# Mutating a nanobody against a bacterial long-chain-fatty-acid–CoA ligase

Target ligase sequence: MNAFPSTMMDEELNLWDFLERAAALFGRKEVVSRLHTGEVHRTTYAEVYQRARRLMGGLKALGVGVGDRVATLGFNHFRHLEAYFAVPGMGAVLHTANPRLSPREIAYILNHAEDKVLLFDPQLMPLVEALRPELKTVKHFVVMDEKAPRAT

Starting nanobody, numbered sequentially rather than by antibody convention: QVQLVESGGGLVQPGGSLRLSCAASGFTDDNGFGGWFRQDPGKEREFVAALQWGDEFQAYADSVKGRFTISRDNAKNTLYLQMNNPKPEDTAVYYCARTDPYTPFFLSESYRYWGQGTQVTVSS

Computed backbone of the complex, before any changes:
């Protein structure tokens, strides 16, 4: 019984279709992100697509399937851009968590959402390691390293 | 008005132990973070350990896990760092710090109040 999830697959397919077309047709076109520090980050649709495909493959290898919950934890959303495409694109549910909440609140939220995977920025390692014993549903901890995501 | 005073630093041999203390005065906050950071000359301060006052939450840098223990004495408003099995790379000036709640405890820029620092030297 599920009044809302029936539309999620259409939205996820449309977003993934958009990225595939953008990479194919406008691959060199820049995706410009403004960091809260004032710094400007630049990438391309082709690069975002390749990172999203790589992330999707990695999540599948970890056993993420349709309907599974994948959380992100980070200060800057541009590190998570590929997750915005990859997670819905594989039929999973993206859950963005605010790293500025207290550790107790973060643990509650991740457990309540039943997140299976936690994707996080490297600078949050002290927080994630401290939370690890309290996270009851997360099976895989993936640091979004600059070069490539990796399981810890 | 608000003061943090570290003590207990000094020379220690590898494999020994040392306990740092950080006495606070002028504070009335009971739910923020207390942290220990360390710094080599010419480098940025490095996170060592933190706890949340009034909670059981504790966090440690990877380099000190299993060797250092952070603790507090609420009655004395004092933060401690127990340094067991120190290594030469733990040699640094150690600073205690306090901040308000709802800030990232592992970032030095989150901390509003700092002690003067105490030198810890681990001889080889």
């Amino acid at each position: 019984m599920n009044a809302f999830p029936s539309t999620m697959m259409d939205e996820e397919l449309n977003l993934w279709d958009f990225l595939e077309r953008a990479a194919a047709l406008f691959g060199r076109k820049e995706v410009v992100s403004r960091l809260h520090t004032g710094e400007v980050h630049r990438t391309t649709y082709a690069e975002v697509y390749q990172r999203a495909r790589r992330l999707m493959g990695g999540l599948k290898a970890l056993g993420v399937g349709v309907g599974d919950r994948v959380a992100t934890l980070g200060f800057n959303h541009f590190r998570h851009l590929e997750a915005y495409f990859a997670v819905p694109g594989m039929g999973a549910v993206l859950h963005t968590a605010n790293p500025r909440l207290s550790p107790r609140e973060i643990a509650y939220i991740l457990n309540h959402a039943e997140d299976k995977v936690l994707l996080f920025d490297p600078q949050l390692m002290p927080l994630v390691e401290a939370l690890r014993p309290e996270l009851k549903t997360v099976k895989h901890f993936v640091v979004m390293d600059e070069k490539a995501p990796r399981a810890t | 008005q608000v003061q943090l005073v570290e003590s207990g630093g000094g020379l220690v041999q590898p494999g020994g132990s040392l306990r740092l203390s950080c006495a606070a005065s002028g504070f009335t906050d009971d739910n923020g973070f207390g942290g220990w950071f360390r710094q080599d000359p010419g480098k940025e301060r490095e996170f060592v350990a933190a706890l949340q006052w009034g909670d059981e939450f504790q966090a440690y840098a990877d380099s000190v896990k299993g060797r250092f223990t952070i603790s507090r004495d609420n009655a004395k408003n004092t933060l401690y760092l127990q340094m067991n099995n120190p290594k030469p790379e733990d040699t640094a000036v150690y600073y205690c710090a306090r901040t308000d709640p709802y800030t990232p405890f592992f970032l030095s820029e989150s901390y509003r109040y700092w002690g003067q620092g105490t030198q810890v030297t681990v001889s080889s």

All structures and binding changes here are computed predictions, not laboratory measurements.

## Trial 1: Q58→T + Y102→G + F106→W

Q: The binder's Q58 (CDR2) grazes target A130, Y102 (CDR3) skims target R100, S102 and E105, and F106 (CDR3) rests on target F75, L124, P126 and L127. What happens when all three change?

A: The combination is predicted to be deleterious. No reliable binding arrangement emerges, so contacts cannot explain why.

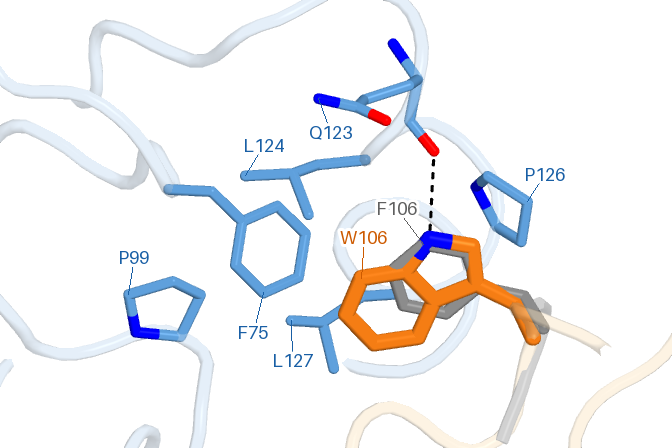
F106→W near target F75, L124, P126 and L127, with the old side chain gray, the new one orange and target residues blue. Throughout, dashed lines are the polar contacts of just the one model drawn; the discussion ignores those that don't recur across predictions.

## Trial 2: F57→Y + Y102→R + F105→L + F106→V

Q: Binder F57 (CDR2) lies against target P103 and A130, and F105 (CDR3) against target P126 and L127. Can they change alongside Y102 and F106?

A: The predicted effect is deleterious, and placement is uncertain. Removing three CDR3 rings may sacrifice too much nonpolar surface.

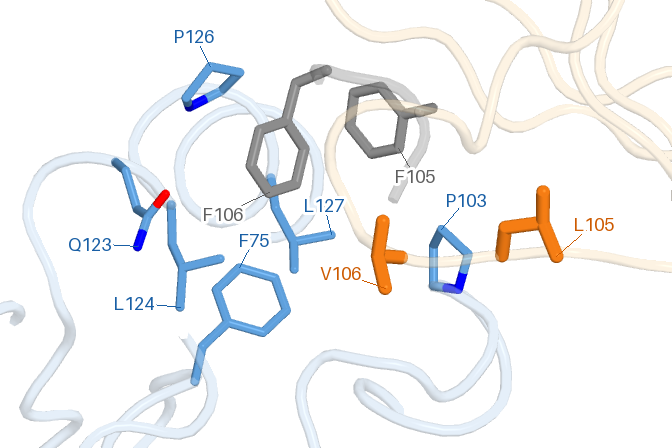
F105→L and F106→V near target P126 and L127, overlaid on the earlier pose.

## Trial 3: Y102→M + P104→L + F105→A

Q: Binder P104 (CDR3) touches target F75. What if it becomes leucine while Y102 and F105 lose their rings?

A: This is predicted to be deleterious, with no dependable pose. Alanine may be too short to cover target P126 and L127.

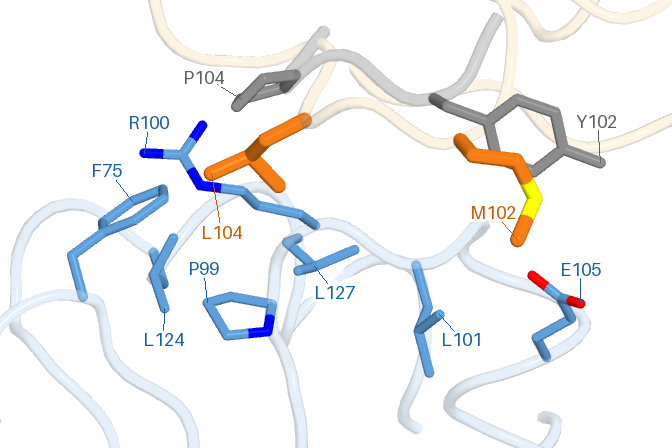
Y102→M and P104→L near target F75 and R100.

## Trial 4: F57→W + A59→S + F105→W + L107→I

Q: Binder A59 (CDR2) brushes target P126 and A130, and L107 (CDR3) meets target F75. How do small changes here combine with larger rings at 57 and 105?

A: Together they are predicted to be deleterious. The nanobody finds no clear position, leaving the cause open.

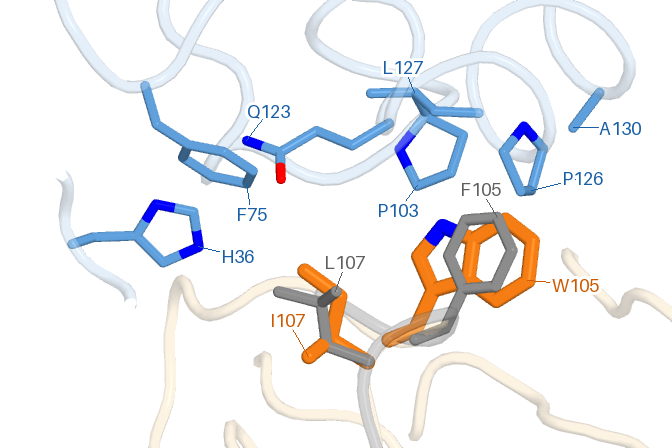
F105→W and L107→I near target F75, P126 and L127.

## Trial 5: D55→K + F105→V

Q: Binder D55 (CDR2) forms a salt bridge with target R104. What follows from reversing its charge and shrinking F105?

A: The pair is predicted to be deleterious. No trustworthy contacts remain, but lysine could repel the arginine, and valine offers less surface.

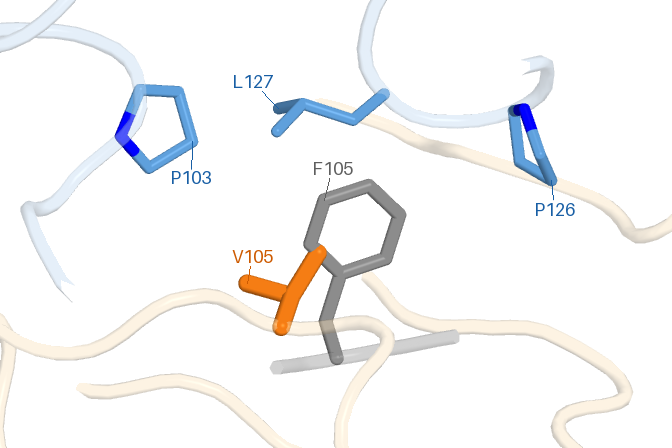
F105→V beside target P126 and L127.

## Trial 6: F33→D + F57→L + F105→V

Q: Binder F33 (CDR1), like F57, leans on target P103. Can both rings go, along with F105's?

A: Their replacement is predicted to be deleterious, with placement unresolved. Aspartate would put a charge against nonpolar proline, one possible cost.

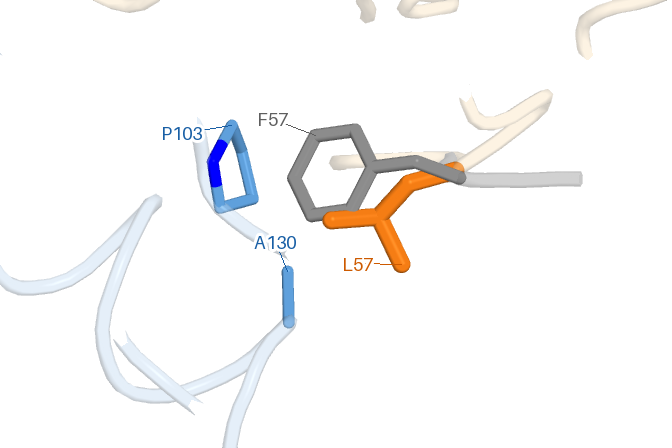
F57→L near target P103 and A130, overlaid on the earlier pose.

## Trial 7: F57→Y + F106→V

Q: What if the binder ring at target P103 and A130 gains a hydroxyl, while the one at target L124 and L127 becomes valine?

A: The outcome is predicted to be deleterious, without a credible pose. Valine may not span the patch that F106 covers.

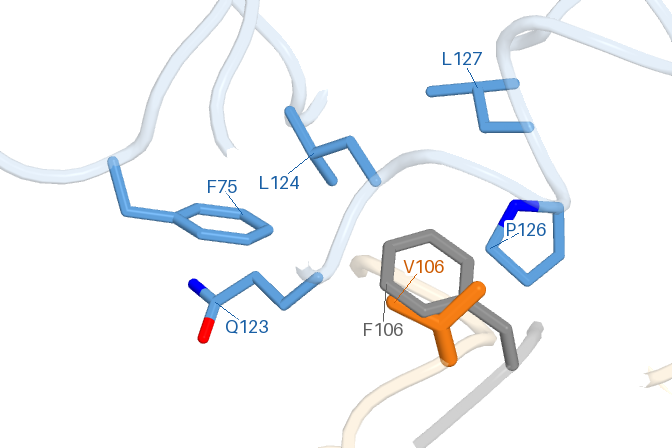
F106→V near target F75, L124 and L127.

## Trial 8: F33→L + D55→E + F57→W + F105→Y

Q: These binder positions face target P103, R104, A130, P126 and L127. How do broadly similar side chains fare?

A: The set is predicted to be deleterious. No convincing complex forms, so no single mutation can be blamed.

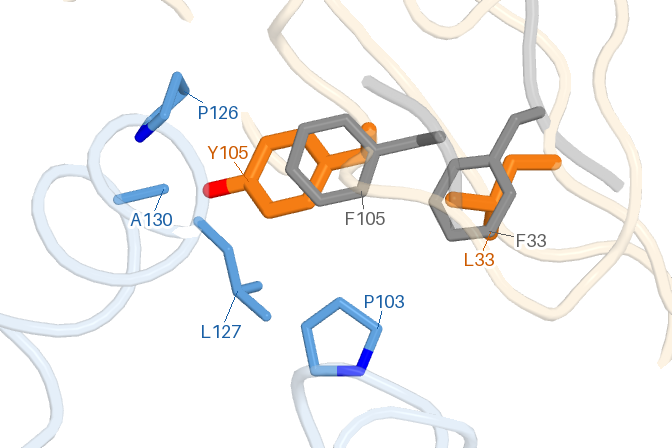
F33→L and F105→Y near target P103, P126 and L127.

## Trial 9: F33→S + F106→L

Q: Can serine replace the binder's ring at target P103, and leucine its ring at target L124 and L127?

A: Both together are predicted to be deleterious. The pose is doubtful, perhaps because two nonpolar contacts shrink at once.

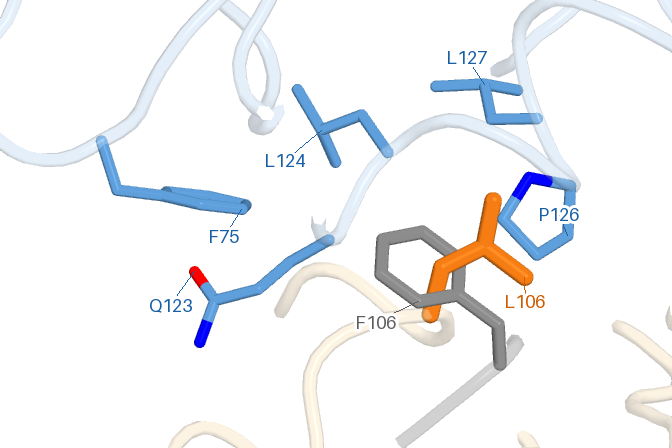
F106→L near target F75, L124 and L127.

## Trial 10: Y102→H + F105→W

Q: Binder Y102 skims target R100, and F105 covers target P126 and L127. What do different rings do?

A: They are predicted to be deleterious, with no settled placement. Position 105 may need a particular shape, though the histidine could be responsible.

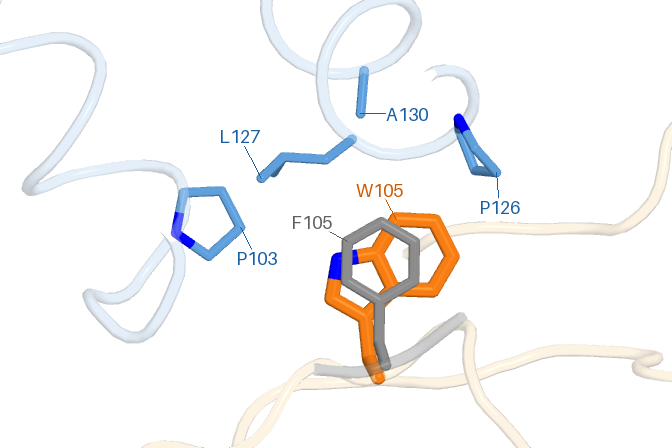
F105→W beside target P126 and L127.

## Trial 11: D55→E + F57→Y

Q: What about lengthening the binder's acid at target R104 and adding a hydroxyl near target P103 and A130?

A: Even this conservative pair is predicted to be deleterious. No reliable pose shows why, though keeping a charge need not keep a salt bridge's geometry.

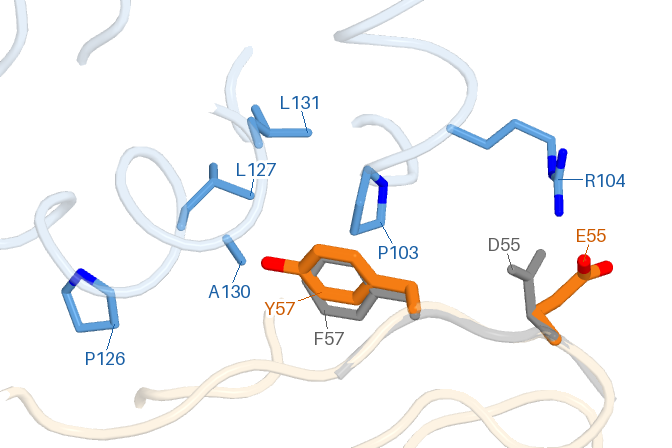
D55→E and F57→Y near target R104 and A130, overlaid on the earlier pose.

## Trial 12: F33→Y + D55→E + F57→R + F106→L

Q: Binder F33, D55 and F57 surround target P103 and R104, while F106 meets target L124 and L127. Can all four change?

A: The result is predicted to be deleterious, and the starting design remains the running best. Placement is unclear, but arginine near target R104 could be repelled.

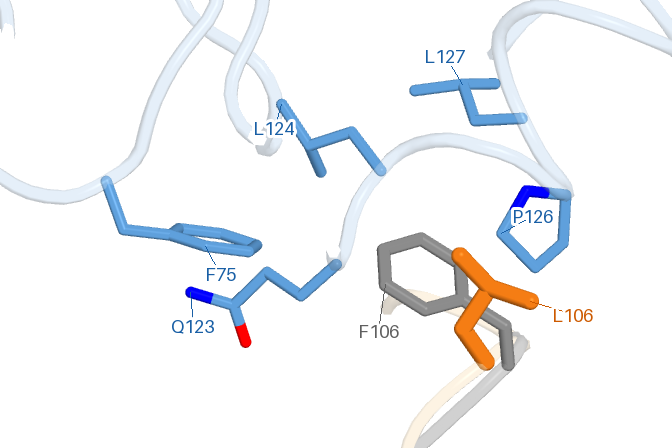
F106→L near target L124 and L127, overlaid on the earlier pose.

## Trial 13: G54→S + F106→W

Q: Binder G54 (CDR2) has no consistent target contact, while F106 covers target F75, L124, P126 and L127. What happens when both grow?

A: The pair is predicted to be beneficial and becomes the running best. W106 gives up target F75, keeps the other three and hydrogen-bonds to the backbone of target Q123, which phenylalanine's ring cannot do. S54 makes no steady contact.

Binder F57 gains target R104, L131 and E134, while binder F47 and F105 lose target P126, suggesting a shifted fit. Tryptophan may contribute, but it also appeared in trial 1, so its accompanying mutations matter.

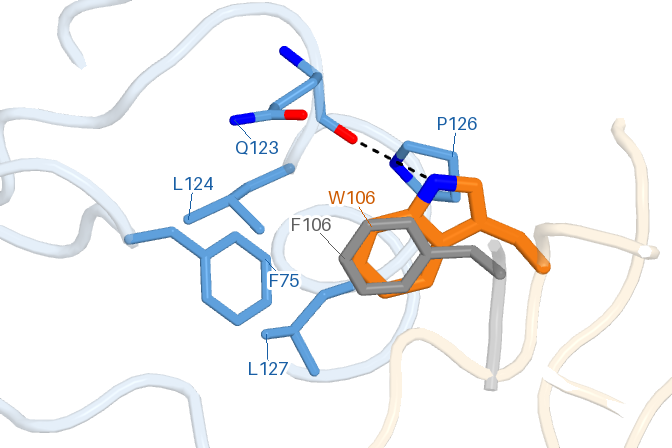
F106→W near target Q123, L124, P126 and L127.

## Trial 14: E56→H + A59→M + Y102→W

Q: Binder E56 (CDR2) grazes target R104, A59 grazes target A130, and Y102 now rests on target R100 and L101. Do bulkier residues fit?

A: They are predicted to be strongly deleterious. No dependable pose survives, and crowding is one possible cause.

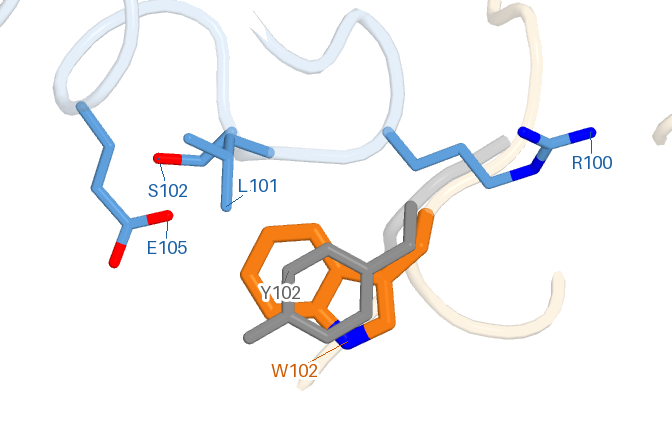
Y102→W near target R100 and L101.

## Trial 15: F57→W + Q58→T + P101→G + P104→L

Q: Binder F57 spans target P103, R104, A130, L131 and E134. Q58 brushes target A130, P104 meets target F75, and P101 (CDR3) has no steady partner. What does changing all four do?

A: The change is predicted to be deleterious. W57 hydrogen-bonds to target E134 but loses L131. L104 keeps target F75, while T58 and G101 make no lasting contact. Binder Y102 loses target L101, and W106 its bond to target Q123. These losses may outweigh the new bond.

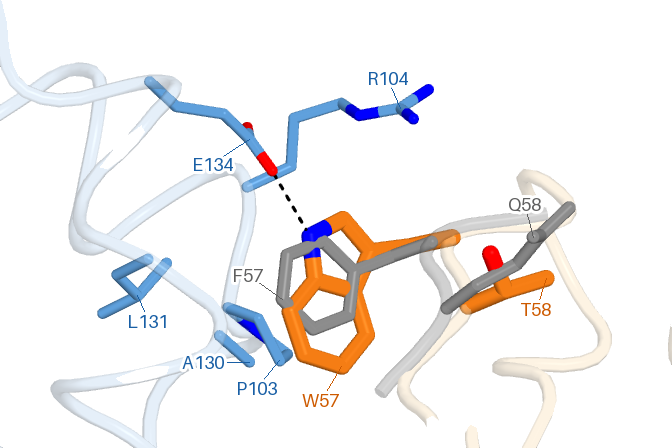
F57→W and Q58→T near target A130, L131 and E134.

## Trial 16: D29→S + F57→W + T103→G + L107→N

Q: Binder D29 (CDR1), T103 (CDR3) and L107 have no steady target contact in the running best. How does changing them combine with enlarging F57, which reaches from target P103 to E134?

A: This set is predicted to be beneficial, and all four mutations carry forward. W57 donates a hydrogen bond to target E134 while retaining P103, R104, A130 and, this time, L131. The other three still lack steady contacts. Binder Q52 gains target S102, although W106 loses its bond to target Q123. W57's fuller fit may help, but its effect is not isolated.

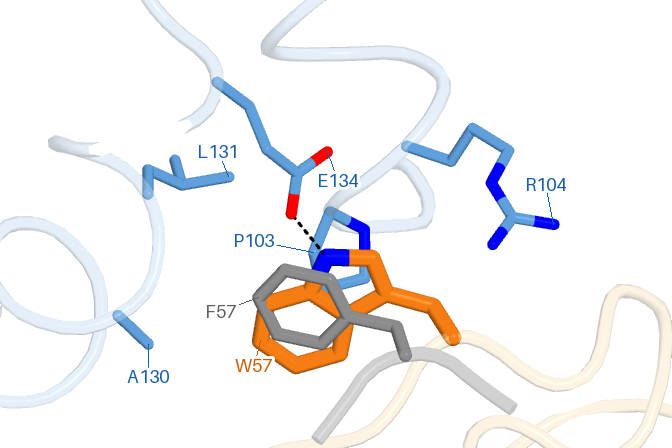
F57→W near target P103, R104, L131 and E134.

## Trial 17: E56→G + P101→G + P104→L

Q: Binder E56 brushes target R104, P104 now only grazes target F75, and P101 has no steady partner. What do two glycines and a leucine do?

A: The trio is predicted to be beneficial and is kept. L104 sits firmly against target F75, G56 still brushes target R104, and G101 has no steady contact. Leucine's reach may help, but both CDR3 mutations also appeared in trial 15, so any benefit seems to depend on context.

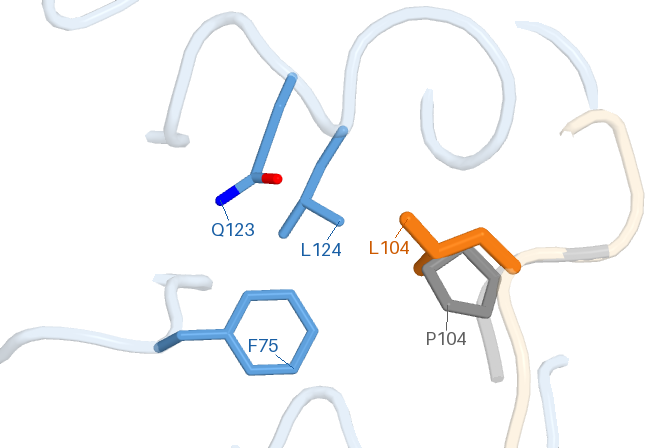
P104→L near target F75, Q123 and L124.

## The resulting design

The overall best carries D29→S + G54→S + E56→G + F57→W + P101→G + T103→G + P104→L + F106→W + L107→N. It is predicted to be a large improvement on the start, with moderate confidence in its interface.

Final sequence: QVQLVESGGGLVQPGGSLRLSCAASGFTSDNGFGGWFRQDPGKEREFVAALQWSDGWQAYADSVKGRFTISRDNAKNTLYLQMNNPKPEDTAVYYCARTDGYGLFWNSESYRYWGQGTQVTVSS

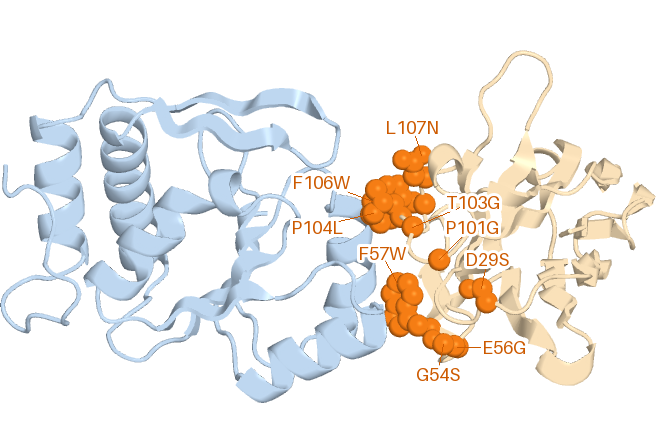
The final complex, with the target pale blue, the binder pale orange and changed side chains as orange spheres.

## What this target wants

The predictions favor large nonpolar side chains against the target's helices. Binder W57 covers target P103, R104, A130 and L131 and hydrogen-bonds to E134. Binder W106 covers target L124, P126 and L127, with F105 also on L127 and F33 on P103. At the target's loops, binder L104 meets F75, and Y102 meets F75 and R100.

They also favor a short acid at binder position 55. D55 hydrogen-bonds to target S102, lies against target R104 and makes a backbone hydrogen bond with it. Binder Q52 also contacts target S102.

The predictions disfavor shrinking binder position 106 to valine or leucine, or replacing F33, D55, Y102 or F105. Every such variant fared worse, but each carried other mutations, so these cautions apply to combinations and remain tentative for single residues.